Target, a phage tail tube protein from Acetobacteraceae: MSGSMQRLGGRFWIWIDGIQFPVVSQPTYGVATTKKTLLKGLDGIHGYAEEPVPGFIAVTLRDTADVSMSEFDRMTDVSVSAQLANGKRVSGNNMVCVETVEVDATEGTFSVRFEGEDVTDQ

Starting design, a 93-residue minibinder: SEEERDDIEALYEHFDDRAELRYQIADDERALARTTDPENRARKEHNLRAFRLVLEHGPEDLTPEQREAVADFIRKNPAARRLRARRKRRRAQ

This is the structural model for those sequences.
């Protein structure tokens, strides 16, 4: 695992409005969908609720001179795409960074999550 | 200005892989075809204009108006504003 992990960062990318950033692990994504939750009472099921679930693209980055957690935290209305190890790309339009979280202070890694309505895996 | 020139040169260096630039243009064109909100369309068209100019012209061949369009993309895009610093760091290594 050791030597190959350095190469994995170079094989996974995210693009923000066309600007490429290397990521340290394979990106994850989901298309926009709905979640149905059964509404239950003490005497049975009373129906269901539907909740929209936005599409997302999430990655882990290394904090470097080129990459700032606070700069990512401020991103709104950006086009985001990500390349997976199998060559597949996923794209999201008009996305907002909704979460930034420090993952490993020693390694200097942080995760970001972009959400939007238009995430496709073309 | 000299800073603007350096920013434009850094953008051209970033897009030296023309196949990747063409992929980005095609991806944005597909997204634009699905985009109906006028403000979102305008932002996408603004980015696409800059990408097409970089694909079709060398930095010395841009008209003043075209050069301004590319510079404006860099000024309005937080990720693009980092390219000059990224270029400087790579050269120091």
């Amino acid at each position: 695992m050791s030597g190959s992990m350095q190469r994995l960062g170079g094989r996974f990318w995210i693009w923000i409005d066309g600007i490429q950033f290397p990521v340290v692990s394979q990106p994850t994504y989901g298309v926009a969908t709905t979640k149905k939750t059964l509404l239950k009472g003490l005497d049975g099921i009373h129906g269901y609720a539907e909740e929209p679930v936005p599409g997302f693209i999430a990655v882990t980055l290394r904090d470097t001179a080129d990459v700032s957690m606070s700069e990512f935290d401020r991103m709104t209305d950006v086009s985001v795409s990500a390349q997976l190890a199998n060559g597949k790309r996923v794209s999201g339009n008009n996305m907002v960074c909704v979460e930034t979280v420090e993952v490993d202070a020693t390694e200097g890694t942080f995760s970001v999550r972009f959400e939007g309505e238009d995430v496709t895996d073309q | 200005s000299e800073e603007e020139r350096d920013d434009i040169e850094a953008l051209y260096e970033h897009f030296d892989d023309r196949a990747e630039l063409r992929y980005q243009i095609a991806d944005d064109e597909r997204a634009l075809a699905r985009t109906t909100d006028p403000e979102n369309r305008a932002r996408k068209e603004h980015n696409l204009r800059a990408f097409r100019l970089v694909l079709e012209h060398g930095p010395e061949d841009l008209t003043p108006e075209q050069r301004e369009a590319v510079a404006d993309f860099i000024r309005k895009n937080p990720a693009a504003r980092r390219l000059r610093a990224r270029r400087k760091r790579r050269r120091a290594q």

The site is built largely from strands and loops. The target's stretch from W15 to F21 meets the binder's first, second and fifth helices. To one side, the target's acidic D66 and E71 face arginines on helix 5. To the other, the target's R89, S91, N93 and N94 face helices 2 and 3.

The structures and effects described here are unverified predictions from a model, not measurements. Each candidate makes one change to the reference, meaning the best design so far, which at first is the starting design.

Variant N40Y is predicted to behave as a compromised binder. On helix 3, the original asparagine rests against the target's N94. Tyrosine keeps that contact and also packs on and hydrogen-bonds to the target's N93. These gains do not explain the decline, but they show that a busier interface need not be a better one.

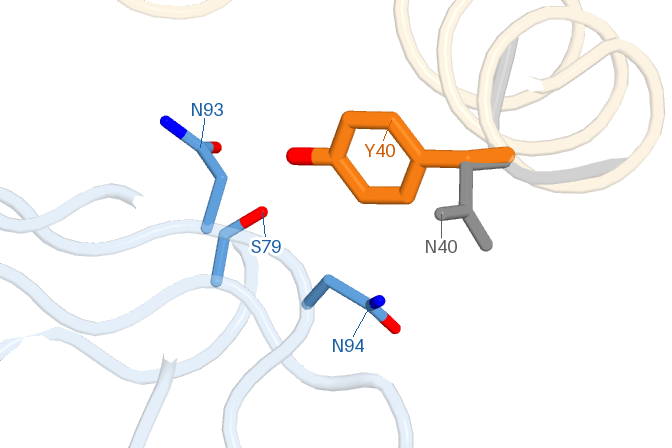
N40Y beside the target's S79, N93 and N94, with the old side chain in gray, the new one in orange and target residues in blue. Each close-up shows one of several predicted models, with close polar atoms joined by dashes; a bond that most other predictions lack is treated as absent in the text.

As long as R82P is included, the binder is expected to underperform the reference. This helix 5 arginine forms a salt bridge with the target's E71 and a hydrogen bond to the backbone of A65. Proline trades these for packing on the target's F21, and the binder's R86 loses its salt bridge to D66. Lacking a backbone NH, proline may also distort the helix.

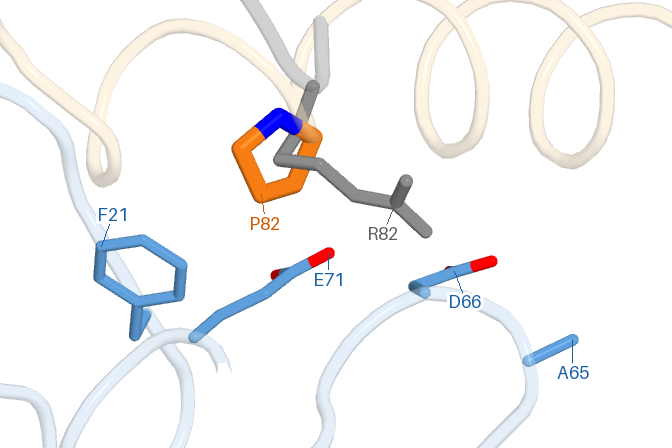
R82P with the target's F21, A65, D66 and E71.

Carrying Y23D, the binder forms a weaker predicted interaction with the target than the reference does. The helix 2 tyrosine lies against the target's R89, whereas aspartate makes no lasting contact. The binder's D27 also loses its hydrogen bond to the target's S91, although the binder's own R89 picks up packing on A65. Aspartate's charge could complement an arginine, but its side chain is probably too short to replace the ring.

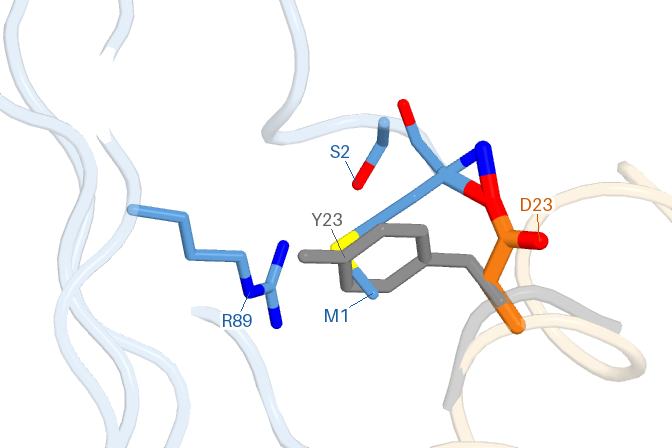
Y23D with the target's M1, S2 and R89.

Variant A85Y behaves in the model as a binder equivalent to the reference. Alanine on helix 5 only grazes the target's D66, while tyrosine packs on both A65 and D66. There is apparently room for a ring beside this loop, but little reward for placing one there.

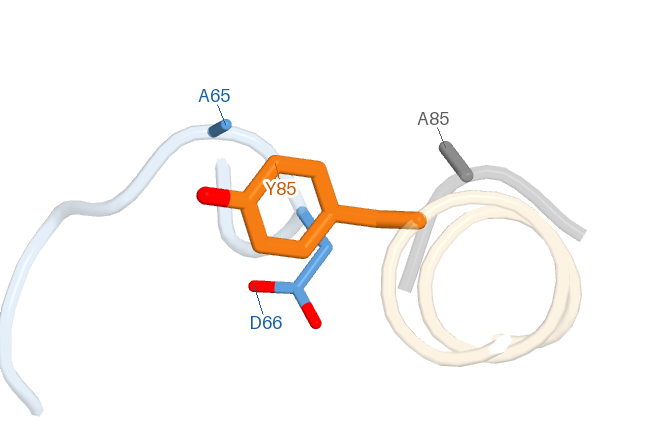
A85Y with the target's A65 and D66.

With K44Y included, the binder is predicted to fall short of the reference. From helix 3, the flexible lysine donates hydrogen bonds to the target's S79 and N93. Tyrosine makes neither and simply leans on N93. This polar patch seems better served by a well-placed donor than by aromatic bulk.

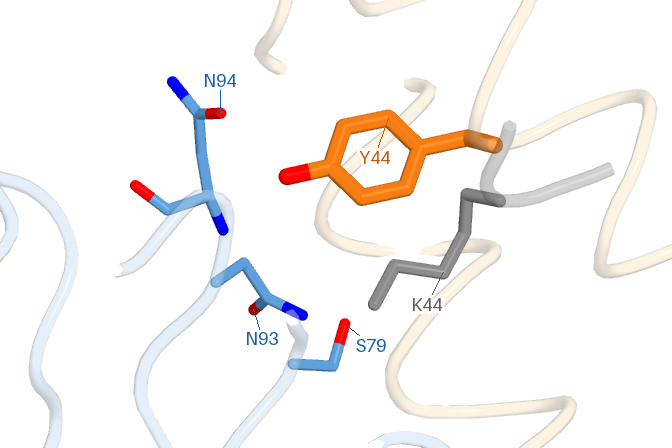
K44Y with the target's S79, N93 and N94.

Carrying Y23F, the binder matches the reference in computed binding. Phenylalanine packs on the target's R89 just as tyrosine does, and the binder's Q24 gains a hydrogen bond to the backbone of the target's G18. Read alongside Y23D, this suggests that the ring matters and the hydroxyl is dispensable. With no clear gain, the reference keeps its tyrosine.

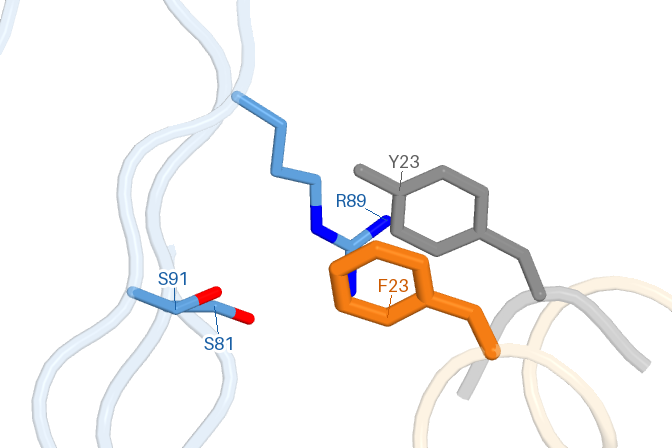
Y23F with the target's S81, R89 and S91.

Variant A31E is predicted to be a severely compromised binder. The helix 2 alanine sits against the target's N93. With glutamate, the model cannot place the binder reliably, so there are no new contacts to interpret. One plausible reading is that a longer, charged side chain does not fit where the helix approaches the target so closely.

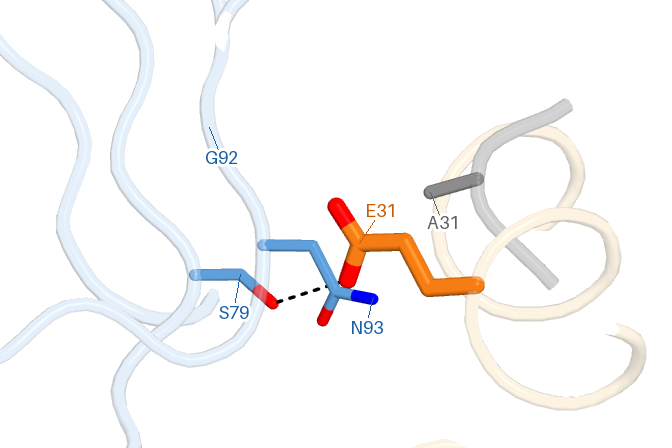
A31E with the target's S79, G92 and N93.

As long as A80M is present, the binder is expected to perform far below the reference. Alanine on helix 5 packs on the target's I19, and methionine leaves the binding arrangement uncertain. Although methionine is chemically suited to an isoleucine neighbor, its length may crowd the interface or the binder's own helices.

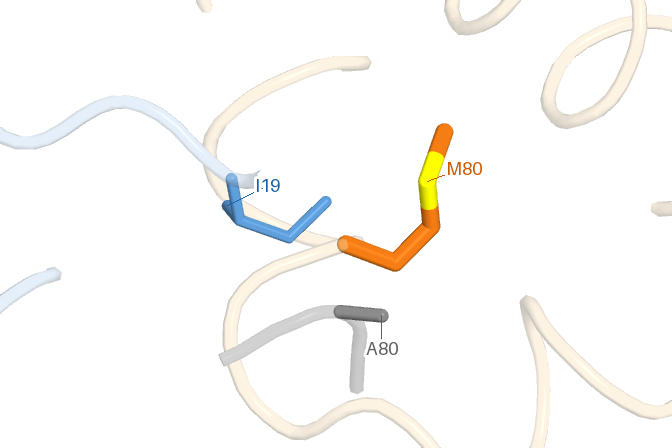
A80M with the target's I19.

Carrying E20Y, the binder has a weaker modelled interaction than the reference. The helix 2 glutamate packs on the target's W15, hydrogen-bonds to it and forms a salt bridge with the target's R89. Tyrosine retains only the packing. An aromatic neighbor for the tryptophan apparently cannot make up for the lost polar pairing.

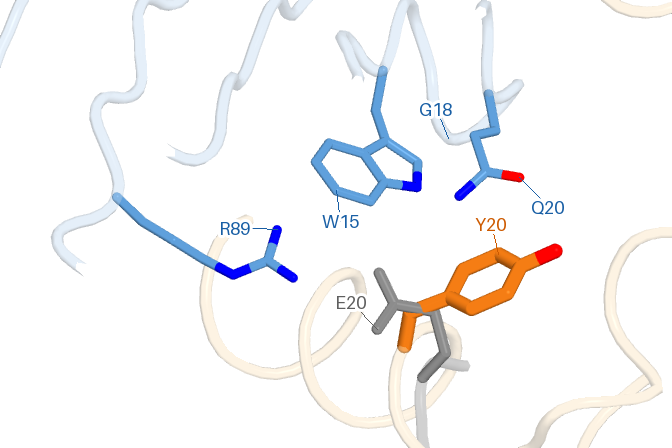
E20Y with the target's W15, G18, Q20 and R89.

Variant F73A comes out of the prediction as a poorer binder. This helix 4 phenylalanine merely brushes the target's D17, and alanine has no stable contact. So small a loss hardly accounts for the result. The ring may instead support the binder's fold, holding other interface residues in position.

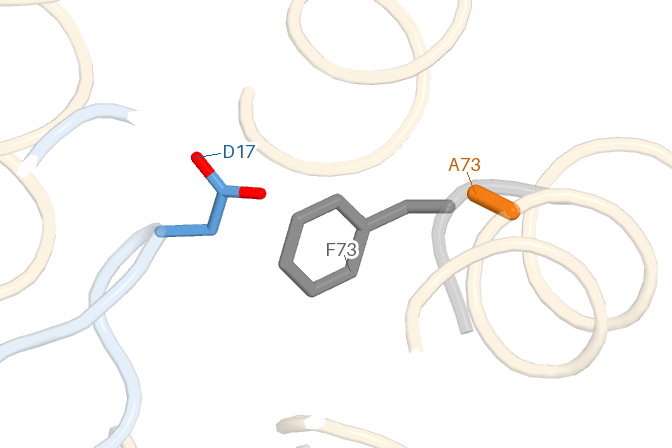
F73A with the target's D17.

With L83A included, the binder is predicted to lag far behind the reference. The helix 5 leucine packs on the target's I19, which alanine no longer engages. The binder's H14 also loses its hydrogen bond to the G18 backbone, and its R82 parts from the target's E71, against a new hydrogen bond from the binder's N40 to N94. Such scattered effects suggest that the leucine's hydrophobic contact helps seat the whole binder.

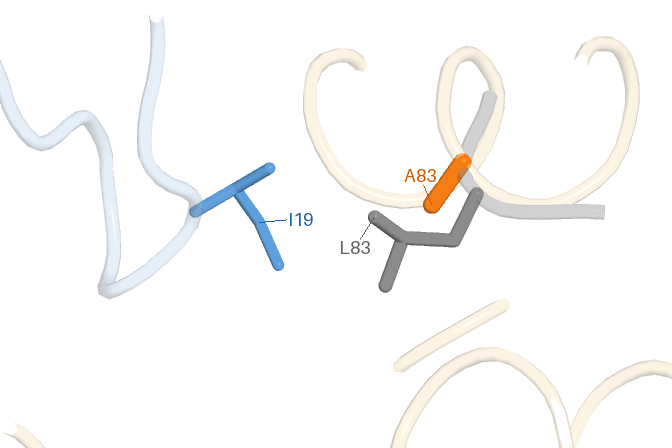
L83A with the target's I19.

Carrying R82I, the binder forms a stronger predicted interaction than the reference. Isoleucine gives up arginine's salt bridge to the target's E71 and its hydrogen bond to the A65 backbone, and packs among F21, S68, E71 and F72. Covering those phenylalanines with a nonpolar side chain probably outweighs the polar losses. Proline also reaches F21, but not F72, and is poorly suited to a helix.

Contacts shift elsewhere too. The binder's Y23 replaces D27 in hydrogen-bonding to the target's S91, its N40 moves from N94 to D77, its P78 meets R74, and its A80 leaves I19. The R82I design becomes the reference.

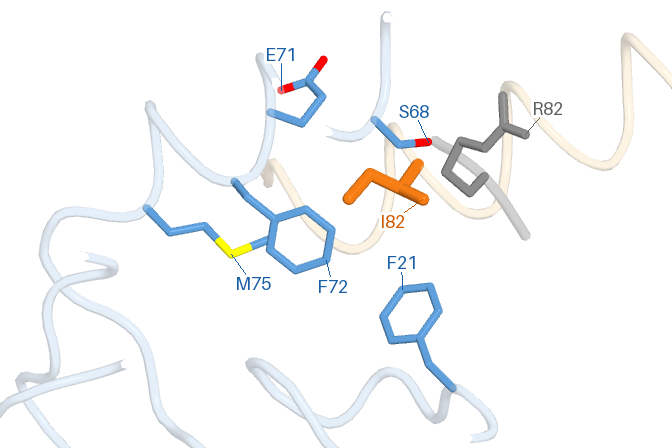
R82I with the target's F21, S68, E71, F72 and M75, the old binder laid onto the new pose.

Variant A31G is predicted to bind about as well as this new reference. Glycine keeps only a glancing contact with the target's N93. The hydrogen bond to the target's S91 passes back from Y23 to D27, and the binder's P78 loses its packing on E71 and R74. Given the glutamate result, position 31 seems to need smallness more than alanine's particular contact. Alanine stays.

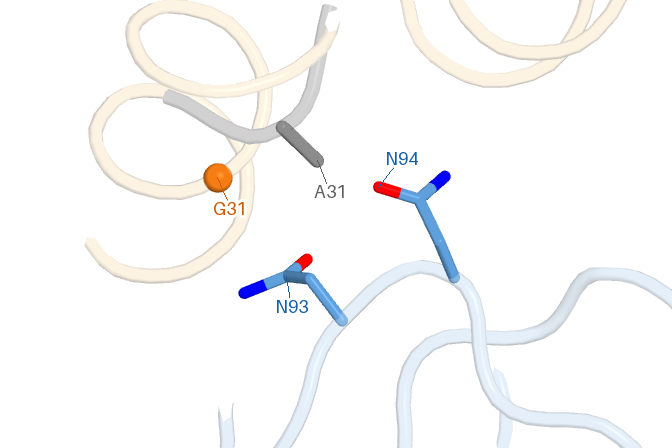
A31G with the target's N93 and N94.

As long as I82L is included, the binder is expected to trail the reference. Leucine touches the same target residues as isoleucine and adds V67, while the binder's R86 and R89 gain contacts with the target's D66 and A65, respectively. The contacts therefore do not explain the drop. The two side chains are isomers, so isoleucine's branch nearer the backbone may simply fit this hollow better.

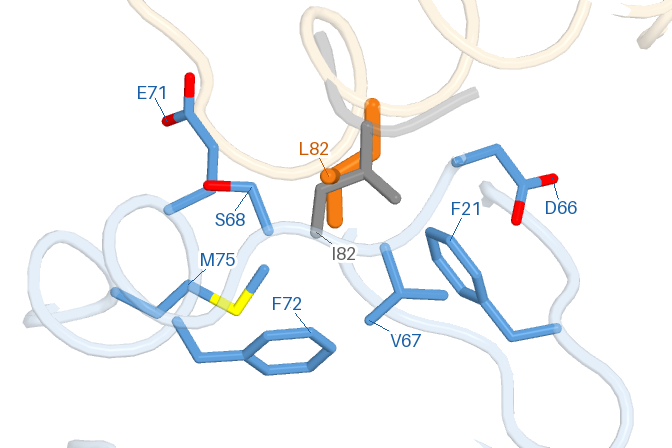
I82L with the target's F21, D66, V67, S68, E71, F72 and M75.

Carrying R90Y, the binder is level with the reference in predicted affinity. Near the end of helix 5, arginine has only marginal contact with the target's D63, and tyrosine finds no consistent partner. The binder's Y23 loses its hydrogen bond to S91 with no evident cost. Position 90 appears peripheral, and the change is not kept.

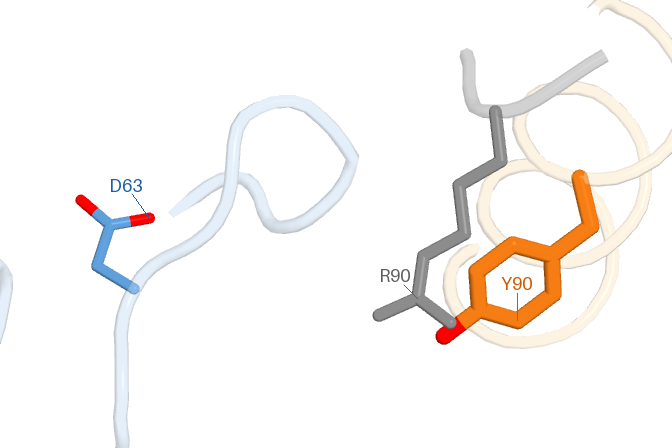
R90Y with the target's D63.

Variant H14N behaves in the model as an improved binder. In the reference, this helix 1 histidine hydrogen-bonds to the backbone of the target's G18 and Q20 and packs on I19 and Q20. Asparagine preserves the hydrogen bonds and the I19 contact but sheds the packing on Q20. No added contact explains the gain, though a compact amide may meet the backbone with better geometry than a ring. H14N joins R82I in the reference.

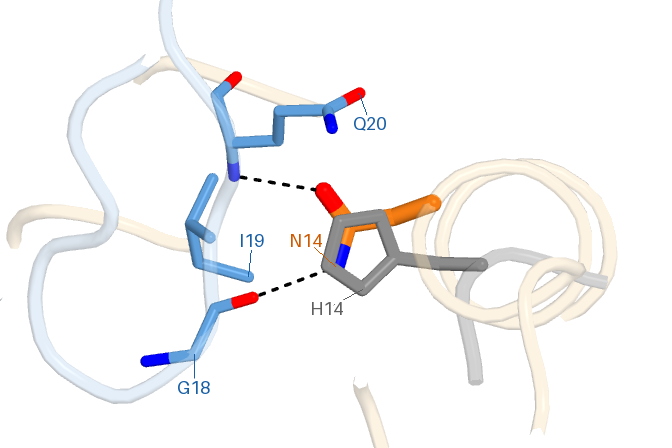
H14N with the target's G18, I19 and Q20.

With N47E included, the binder is predicted to underperform the reference. The helix 3 asparagine hydrogen-bonds to the target's D17. Glutamate instead presses a negative charge against that aspartate, a likely source of repulsion. The binder's E20, Y23 and F51 gain contacts with the target's W15, Q122 and G18, respectively, but its P78 and R81 lose packing around E71 and R74. The change is dropped.

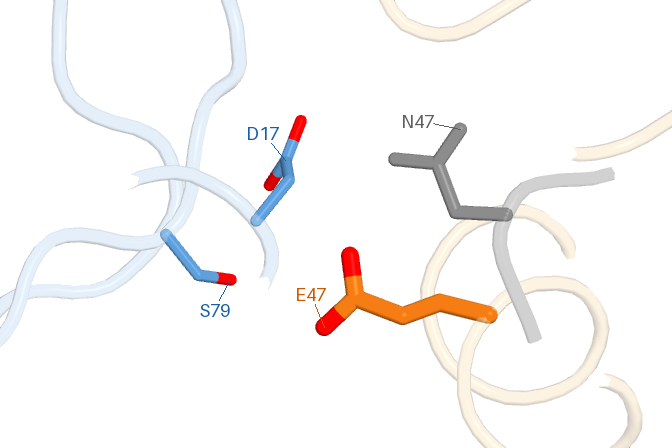
N47E with the target's D17 and S79.

The best design overall is H14N/R82I, which is predicted to bind far better than the starting design, with a confidently modelled interface.

Final sequence: SEEERDDIEALYENFDDRAELRYQIADDERALARTTDPENRARKEHNLRAFRLVLEHGPEDLTPEQREAVADFIRKNPAARILRARRKRRRAQ

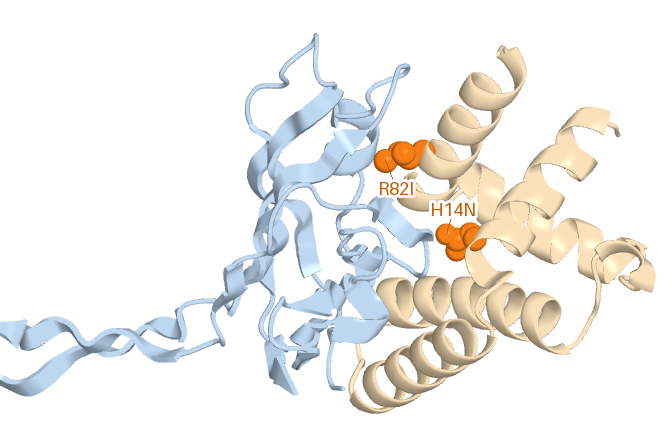
The final complex, with the target in pale blue, the binder in pale orange and the side chains that differ from the start as orange spheres.

Against this target, the predictions favor closely fitted nonpolar side chains on helix 5. Isoleucine at binder position 82 covers the target's F21 and F72 and is preferred to arginine or leucine, while proline is one to avoid. Leucine at 83 covers the target's I19, with the binder's A79 packing alongside. Positions 80 and 31 appear to need small residues, with alanine serving at both and glycine tolerated at 31. The binder's F73 is worth keeping despite its minimal target contact.

Around this core, the predictions favor specific partners: asparagine at binder position 14 for the backbone of the target's G18 and Q20, glutamate at 20 for W15 and R89, an aromatic ring at 23 for that same arginine, and a neutral amide at 47 for D17. They disfavor a negative charge facing the target's D17, and tyrosine in place of the polar residues at binder positions 20, 40 and 44. At the edges, rings at 85 and 90 are tolerated but bring no predicted benefit.